# Interface mutations in an antibody Fv against a Nostocales metalloprotease

Target, a Nostocales metalloprotease or one domain of it (residues unprefixed): MQVSLERSGGFAGVVTTKTVDTATLGTDEAQQLRQLVKTADFSHLPEAIASPSNGSDRFQYKLTVVEHGQQHTVTVSETAVPNSLQPLIKWLSQKDGGSP

Starting Fv (heavy chain H:, light chain L:, each numbered sequentially): VH: QVQLVQSGAEVKKPGASVKVSCKGSGYTFTDHYMHWVRQAPGQRLEWIGEIYPKISLTKYNQKFKGRVTLTVDISASTAYMELSSLRSEDTAVYYCAREGDGLLWPLDIWGQGTLVTVSS VL: DVVMTQSPLSLPVTPGEPASISCRSSQSLVKIFGLTQLNWYLQKPGQSPQLLIYGVSNRASGVPDRFSGSGSGTDFTLKISRVEAEDVGVYYCMQTLQGPYTFGQGTKVEIK

Predicted complex (target, then binder):
Amino acid sequence: MQVSLERSGGFAGVVTTKTVDTATLGTDEAQQLRQLVKTADFSHLPEAIASPSNGSDRFQYKLTVVEHGQQHTVTVSETAVPNSLQPLIKWLSQKDGGSP
Amino acid sequence: QVQLVQSGAEVKKPGASVKVSCKGSGYTFTDHYMHWVRQAPGQRLEWIGEIYPKISLTKYNQKFKGRVTLTVDISASTAYMELSSLRSEDTAVYYCAREGDGLLWPLDIWGQGTLVTVSS
Amino acid sequence: DVVMTQSPLSLPVTPGEPASISCRSSQSLVKIFGLTQLNWYLQKPGQSPQLLIYGVSNRASGVPDRFSGSGSGTDFTLKISRVEAEDVGVYYCMQTLQGPYTFGQGTKVEIK
């Protein structure tokens, strides 16, 4: 399973991407990532989730999960992140990769 | 109103264990990480660990070397911190704190603290 | 571990005067997506810590506009434009970029 988090938008238009493959993780980290993806429940999320309220400097986050040739993608604005995605985004965003 | 209420003060002997509870109310308990932080007398705040209640996902400060266990009872909206093999330097006020919404993860609500005294 | 260093450790102030507290990290607090994981807390005498500032410069709900945060990378500042008697206590910076999450030593603000 491969999981990617991409941030785009903002003033400069910079795109930043982090990609994690469970094959490169230790057993515990791979299990954590699989649990977070399950909790996110991509099959019940719309492809795009936008905030009804907009500031002048907004970022978008694109989560992509690839497993067995199946791909799921959700794009969210930074102010409209569903609670089901919060722990996955936190895990991917920290320098220690969410390691215990 | 969002509130965290902790269990009362405890006095323990070296080598014992303590389990502190933290009951959350006024919010969806499973939507927020719960953190534990301690403060020894006259010392800085020290992060112990965090738990995400929905899946019991934990992260610990390695300083505690497996002496700490964080758990939840979702049906009671209650988090627990158990610290074992107590030493005199574990004498501190122990706080639970809720992680707020958004991508900056502040500790926005704190419990009242629980004094744990380890007498030797 | 990321070491957080505050200065000064003791800050006696006259009411109505400005105050400034420095916090330095041993490494950059910018995560790979450009968000800076630096927060400020106030612990008033006999109370639990309370959130003041999150993400360097965002005031928490109910925090007066006399409090402001600034900085980037490894150097951060909390300012109080006009200190009031209710502002006494110990101020802590905290990083949440990398486990273990760590606090500064605290800066004790008191009325002189």
């Amino acid at each position: 399973m491969q999981v990617s988090l991409e941030r785009s938008g903002g003033f400069a238009g910079v795109v930043t991407t982090k990609t994690v493959d469970t094959a490169t993780l230790g057993t515990d980290e791979a299990q954590q990532l699989r649990q977070l993806v399950k909790t996110a429940d991509f099959s019940h999320l719309p492809e795009a989730i936008a905030s009804p309220s907009n500031g002048s400097d907004r970022f978008q986050y694109k989560l992509t999960v690839v497993e067995h040739g199946q791909q799921h993608t959700v794009t969210v604005s930074e102010t409209a992140v569903p609670n089901s995605l919060q722990p996955l985004i936190k895990w991917l965003s920290q320098k220690d990769g969410g390691s215990p | 109103q969002v509130q965290l209420v902790q269990s009362g003060a405890e006095v323990k002997k070296p080598g014992a264990s303590v389990k502190v509870s933290c009951k959350g109310s006024g919010y969806t308990f499973t939507d927020h990480y719960m953190h534990w932080v301690r403060q020894a007398p006259g010392q800085r705040l020290e992060w112990i660990g965090e738990i995400y209640p929905k899946i019991s996902l934990t992260k610990y400060n390695q300083k505690f070397k497996g002496r700490v266990t964080l758990t939840v009872d979702i049906s009671a909206s209650t988090a627990y911190m158990e610290l074992s093999s107590l030493r005199s330097e574990d004498t501190a006020v122990y706080y639970c704190a809720r992680e707020g919404d958004g991508l900056l993860w502040p500790l926005d609500i704190w419990g009242q603290g629980t004094l744990v005294t380890v007498s030797s | 571990d990321v070491v957080m260093t505050q200065s000064p450790l003791s800050l006696p102030v006259t009411p109505g005067e400005p105050a400034s507290i420095s916090c330095r990290s041993s490494q950059s607090l910018v995560k790979i997506f450009g968000l800076t994981q630096l927060n400020w807390y106030l612990q008033k005498p006999g109370q639990s810590p309370q959130l003041l500032i999150y993400g360097v410069s965002n005031r928490a709900s109910g925090v007066p506009d006399r409090f402001s945060g600034s900085g980037s990378g490894t150097d951060f500042t909390l300012k109080i434009s006009r200190v009031e008697a209710e502002d006494v206590g110990v101020y802590y910076c905290m990083q949440t970029l990398q486990g273990p999450y760590t606090f500064g030593q605290g800066t004790k603000v008191e009325i002189k």

All structures and binding effects described here come from computation rather than measurement.

## CDR-L3, CDR-H1 and CDR-L1

For L:Tyr101→Leu, the predicted effect on binding is unfavorable. The CDR-L3 tyrosine hydrogen-bonds to the target's Gln94, whereas leucine makes no lasting contact, and the backbone hydrogen bond from L:Thr96 to Gln94 also disappears. Leucine appears to fit poorly beside this target loop, and the starting design remains the baseline.

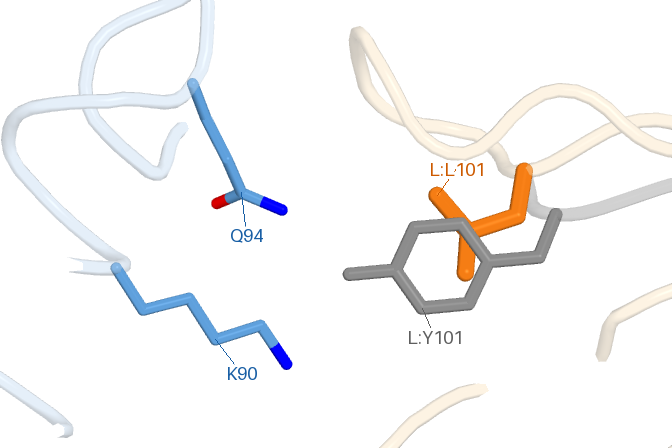
L:Tyr101→Leu near Lys90 and Gln94, with the old side chain gray, the new one orange and target residues blue. In every panel, a dashed line is a polar contact in that particular model; the text counts only contacts that most of the models share.

By the model's reckoning, the H:Asp31→Tyr variant binds about as well as the baseline. Tyrosine still rests against Asn83 from CDR-H1 but gives up the aspartate's hydrogen bond to it. Elsewhere, H:Lys54 gains contact with Thr39, and H:Lys59 loses its salt bridge to Asp96. The bond to Asn83 seems dispensable, and the mutation is not kept.

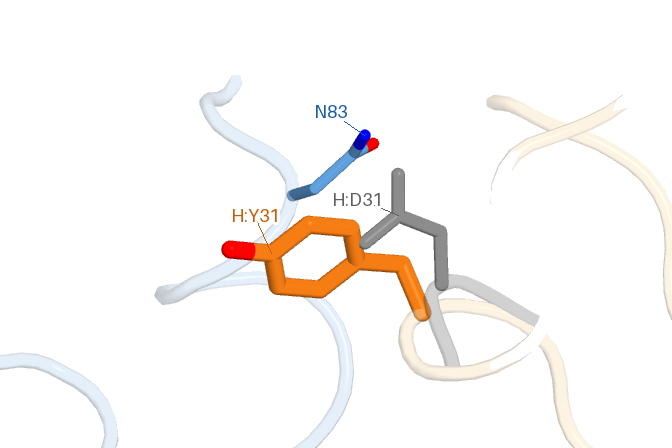
H:Asp31→Tyr beside target Asn83.

With L:Gly34→Ser, predicted affinity holds steady. Glycine at this CDR-L1 position only grazes Arg7, and serine grazes both Arg7 and Ser93. Packing is lost between H:Lys59 and Pro100, L:Lys31 and Ser93, and L:Ile32 and Lys18, with no evident net cost. Glycine stays.

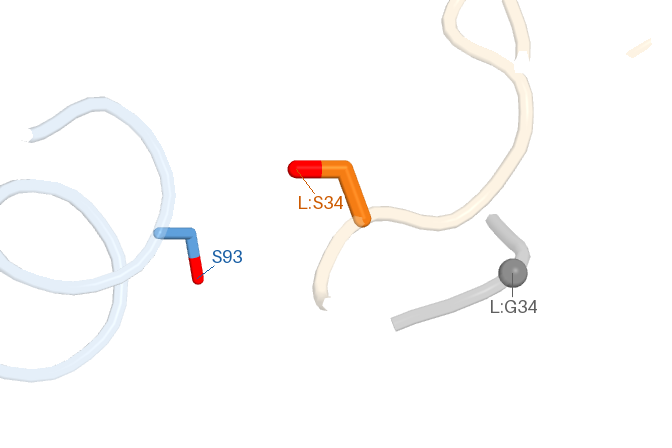
L:Gly34→Ser near target Ser93, with the old binder superposed on the new pose.

## CDR-H2 and CDR-L1

When H:Ile55→Trp is made, predicted binding goes down sharply. The CDR-H2 isoleucine lies against Gln35 on a target helix. The variant cannot be placed reliably on the target, so its contacts are unknown, though an indole may be too bulky for this surface. Isoleucine is retained.

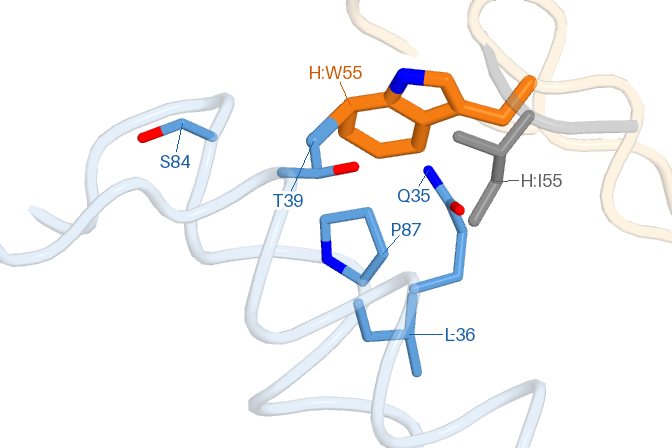
H:Ile55→Trp with target Gln35, Leu36, Thr39, Ser84 and Pro87.

For L:Lys31→Gly, the computed binding verdict is favorable. Lysine in CDR-L1 leans on Ser93, while glycine has no persistent contact, and H:Lys59 also parts from Pro100. These losses do not explain the gain. One possibility is that a long, positive side chain is unwelcome near the target's Lys18 and Lys95. This variant becomes the baseline.

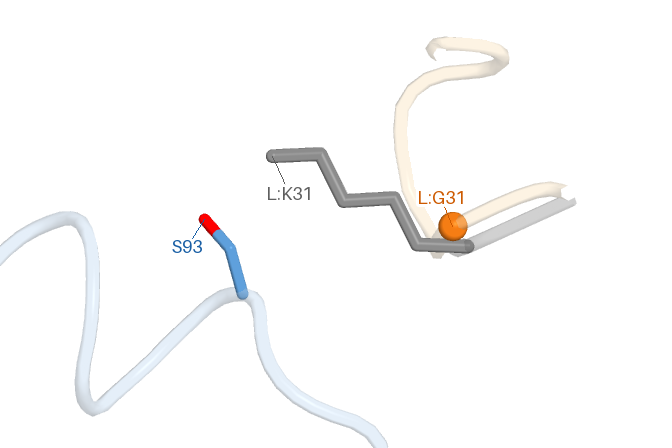
L:Lys31→Gly beside target Ser93.

The H:Thr58→Gln variant is modelled to be about as good a binder as the baseline. Neither side chain engages the target consistently from this CDR-H2 position, which probably accounts for the tolerance. Threonine stays.

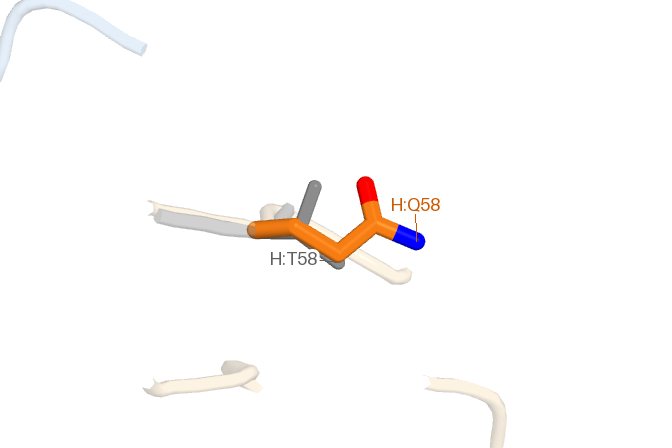
H:Thr58→Gln, with no target residue near enough to draw.

## The heavy-chain loops and the target helices

Modifying the binder through H:Glu99→Ser + H:Trp105→Thr makes its predicted affinity fall steeply. In the baseline's CDR-H3, glutamate forms a salt bridge with Lys90, and tryptophan covers Lys90, Ser93 and Gln94. Serine scarcely reaches Lys90, and threonine contacts that residue alone. H:Lys59 also loses its hydrogen bond to Gln94, although H:Lys54 picks up Thr39. Removing both a countercharge and a broad aromatic surface plausibly explains the drop, but their shares cannot be separated. Neither mutation is kept.

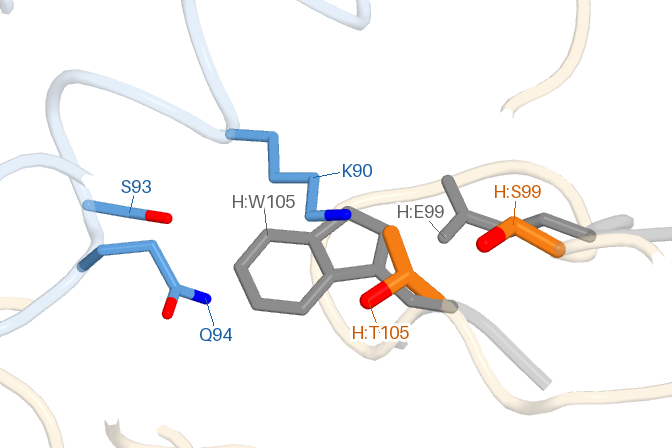
H:Glu99→Ser + H:Trp105→Thr with target Lys90, Ser93 and Gln94.

If H:Asp31→Ser + H:Leu57→Gly is introduced, modelled binding goes down by a large margin. Serine stays against Asn83 without hydrogen-bonding to it, glycine gives up the leucine's packing against Gln32 and Leu36, and the bond from L:Thr96 to Gln94 is lost. Because tyrosine is tolerated in place of H:Asp31, the missing hydrophobic leucine is the likelier cause, though no variant isolates it. The pair is set aside.

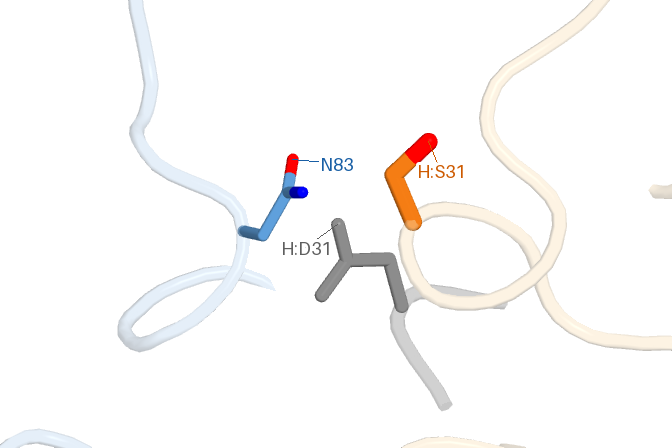
The H:Asp31→Ser half of the pair, beside target Asn83.

## The light-chain face

For L:Phe33→Trp + L:Tyr101→Ser, the predicted verdict on binding is neutral. Tryptophan preserves the phenylalanine's contacts with Leu5, Arg7, Thr16, Tyr61 and Ser93, including the backbone bond to Arg7, and adds packing against Lys18 and a hydrogen bond to Ser93. Serine loses the tyrosine's hold on Gln94, and L:Thr96 loses its bond there too. A gain in CDR-L1 may offset a loss in CDR-L3, but neither mutation is tested alone. The baseline is unchanged.

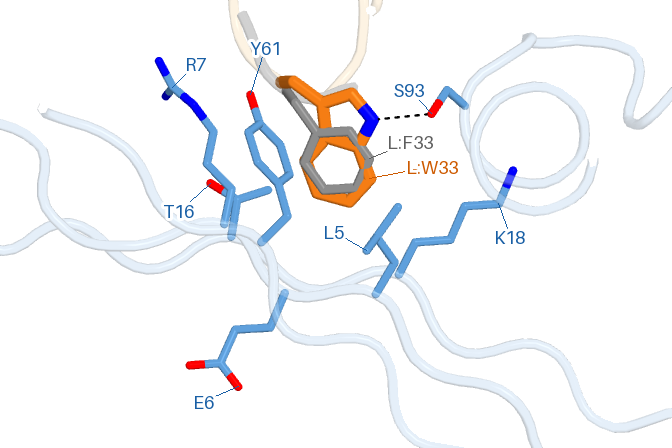
The L:Phe33→Trp half of the pair, among target Leu5, Arg7, Thr16, Lys18, Tyr61 and Ser93.

The model rates the L:Tyr101→Ala variant a far weaker binder than the baseline. Tyrosine both packs against Gln94 and hydrogen-bonds to it, whereas the alanine variant yields no trustworthy arrangement to inspect. A methyl group presumably leaves much of the ring's space empty. Tyrosine stays.

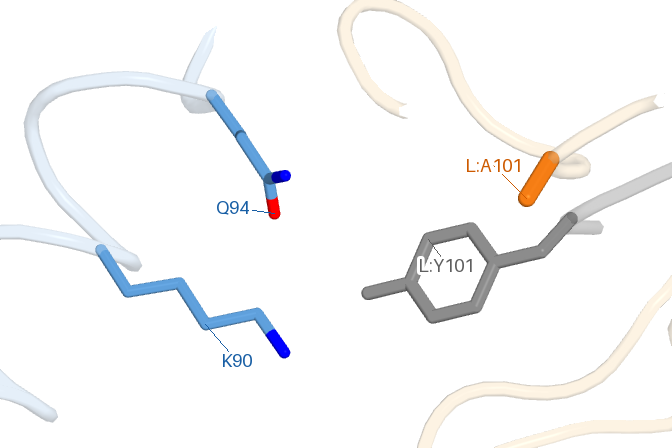
L:Tyr101→Ala near target Lys90 and Gln94.

Through L:Leu35→Lys + L:Leu97→Val, the binder's predicted affinity rises. In CDR-L1, a leucine that merely brushes Tyr61 gives way to a lysine that lies against Arg7 and Glu78 and forms a salt bridge with the latter. In CDR-L3, valine keeps the packing against Lys95 and adds a hydrogen bond between their backbones. Lys95 also gains a backbone bond from L:Val30 and contact with L:Ile32, and H:Ile55 reaches Leu36, while Gln94 loses its bond to H:Lys59 and its packing with H:Trp105. The new charge pair, the closer hold on Lys95 or both could be responsible. Both mutations enter the baseline.

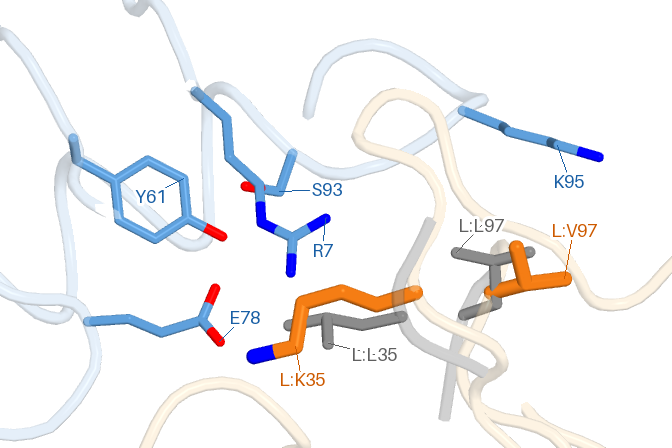
L:Leu35→Lys + L:Leu97→Val with target Arg7, Tyr61, Glu78, Ser93 and Lys95.

## The edge near Asn83

When H:Asp31→Thr is made, computed binding stays about level. Threonine reproduces both the hydrogen bond and the packing with Asn83, suggesting that no negative charge is needed here. H:Ile55 slips away from Leu36, and the mutation is not carried forward.

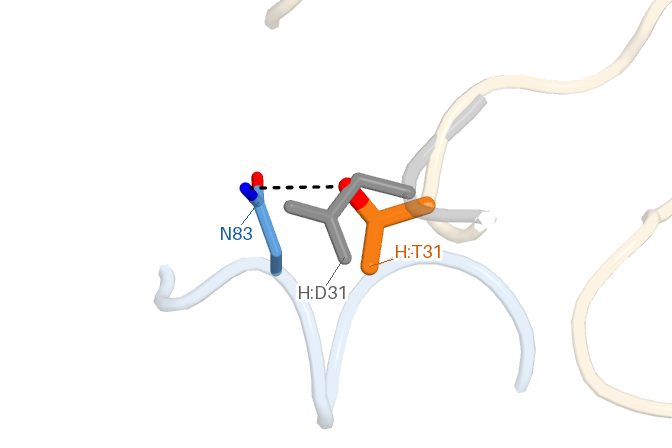
H:Asp31→Thr beside target Asn83.

For H:Asp101→Ser, the modelled effect on binding is neutral. This CDR-H3 aspartate only skims Asn83 and Gln86, so serine probably sacrifices little by making no regular contact. H:Leu103 loses contact with Val81, as does L:Phe33 with Lys18. Aspartate is retained.

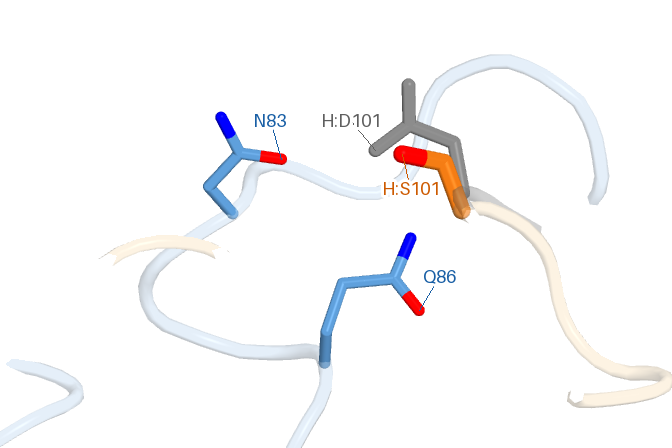
H:Asp101→Ser near target Asn83 and Gln86.

## Around Lys90, Ser93 and Gln94

By the model's estimate, the L:Gly31→Glu variant is a stronger binder than the baseline. Glycine makes only glancing contact with Lys95, whereas glutamate sits against Ser93 and hydrogen-bonds to it. H:Lys59 and H:Trp105 regain their contacts with Gln94, and H:Lys59 meets Gly98, while the contacts of H:Leu103 with Val81 and L:Ile32 with Lys95 lapse. The progression from lysine to glycine to glutamate suggests that this lysine-rich region prefers a negatively charged hydrogen-bond acceptor. Glutamate joins the baseline.

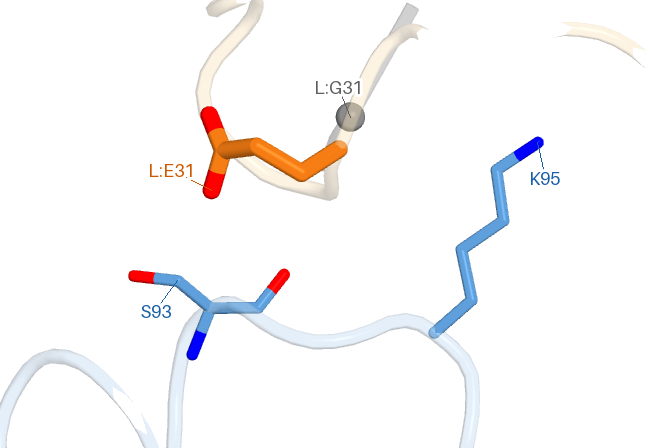
L:Gly31→Glu with target Ser93 and Lys95.

With H:Glu99→Arg, expected affinity falls. Glutamate's packing and salt bridge with Lys90 give way to a marginal contact, and H:Lys59 leaves Gly98. Although L:Tyr101 gains a hydrogen bond to Lys90, replacing an attractive charge with a repulsive one probably outweighs it. Glutamate stays.

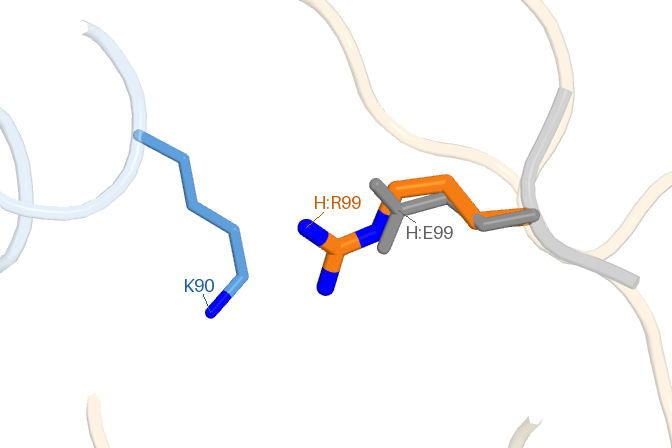
H:Glu99→Arg beside target Lys90.

If L:Tyr101→His is introduced, predicted binding is essentially unchanged. Histidine hardly reaches Gln94 and lacks the tyrosine's hydrogen bond, so that bond appears not to be essential in this baseline. Unlike the leucine and serine variants, this one loses no bond between L:Thr96 and Gln94, and a flat aromatic ring may help CDR-L3 keep its shape. The baseline keeps tyrosine.

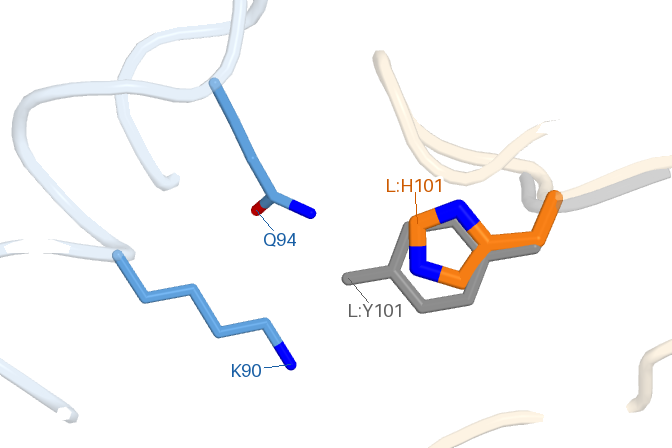
L:Tyr101→His near target Lys90 and Gln94.

## The flanks at Gln32 and Lys18

For H:Thr58→His, the computed binding verdict is neutral. Both residues make only faint contact with Gln32. As with glutamine, the position seems too peripheral to matter much, and threonine remains.

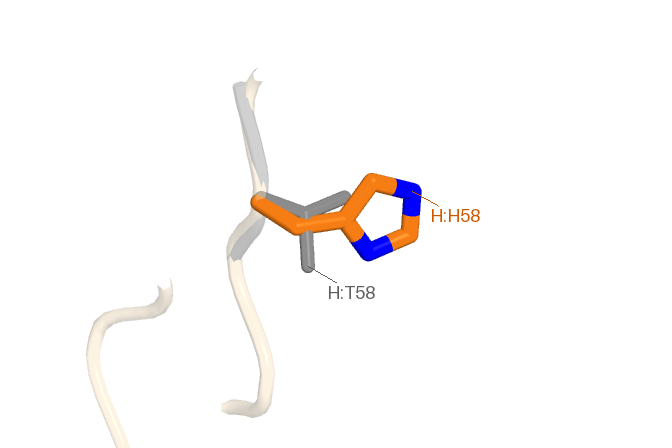
H:Thr58→His, with no target residue within drawing range.

The L:Ile32→Thr variant is predicted to bind about as well as the baseline. Threonine preserves the packing against Lys18 and Ser93 and the main-chain hydrogen bond with Ser93. It adds a bond to the Ser93 backbone, while H:Lys59 loses contact with Gly98. The new bond may only repay the cost of removing water from the hydroxyl. Isoleucine is kept.

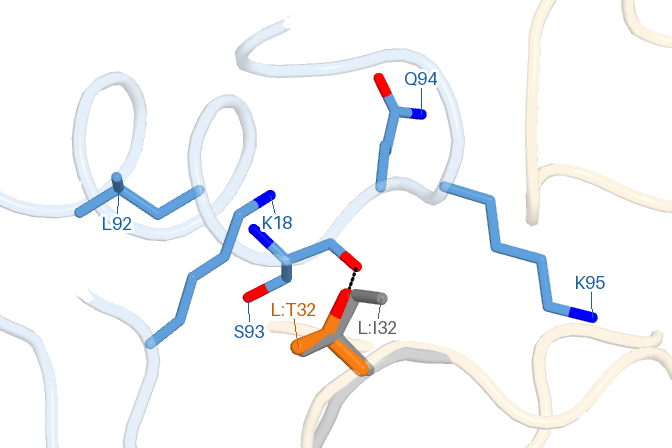
L:Ile32→Thr with target Lys18, Leu92, Ser93, Gln94 and Lys95.

## The whole interface

The best design carries L:Lys31→Glu + L:Leu35→Lys + L:Leu97→Val. It is predicted to bind far better than the starting Fv, and its interface is modelled with confidence.

Its sequence is: VH: QVQLVQSGAEVKKPGASVKVSCKGSGYTFTDHYMHWVRQAPGQRLEWIGEIYPKISLTKYNQKFKGRVTLTVDISASTAYMELSSLRSEDTAVYYCAREGDGLLWPLDIWGQGTLVTVSS VL: DVVMTQSPLSLPVTPGEPASISCRSSQSLVEIFGKTQLNWYLQKPGQSPQLLIYGVSNRASGVPDRFSGSGSGTDFTLKISRVEAEDVGVYYCMQTVQGPYTFGQGTKVEIK

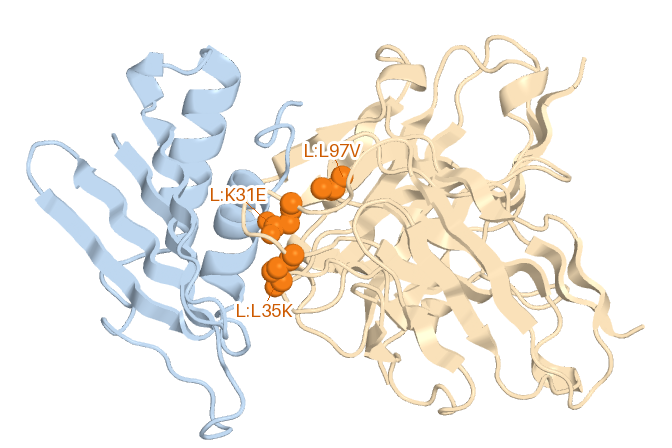
The final complex, with the target pale blue, the binder pale orange and side chains that differ from the start shown as orange spheres.

The predictions favor a binder that complements the target's charges. Lys90 is met by acidic H:Glu50 and H:Glu99 and by aromatic H:Tyr33 and H:Trp105, and Ser93 by acidic L:Glu31. Basic L:Lys35 at Glu78 and compact L:Val97 at Lys95 are favored as a pair.

They also favor keeping aliphatic H:Ile55 and H:Leu57 against the helix bearing Gln32, Gln35 and Leu36, and a ring, either tyrosine or histidine, at L:101 beside Gln94. An aromatic residue at L:33 covers the target's strands, though no other kind is tried there. H:31, H:58, H:101, L:32 and L:34 tolerate the single mutations examined, with no predicted gain.

The predictions argue against positive charge at H:99 or L:31, tryptophan at H:55, and leucine or alanine at L:101. They also disfavor shrinking H:Glu99 and H:Trp105 together and, probably, removing the side chain of H:Leu57.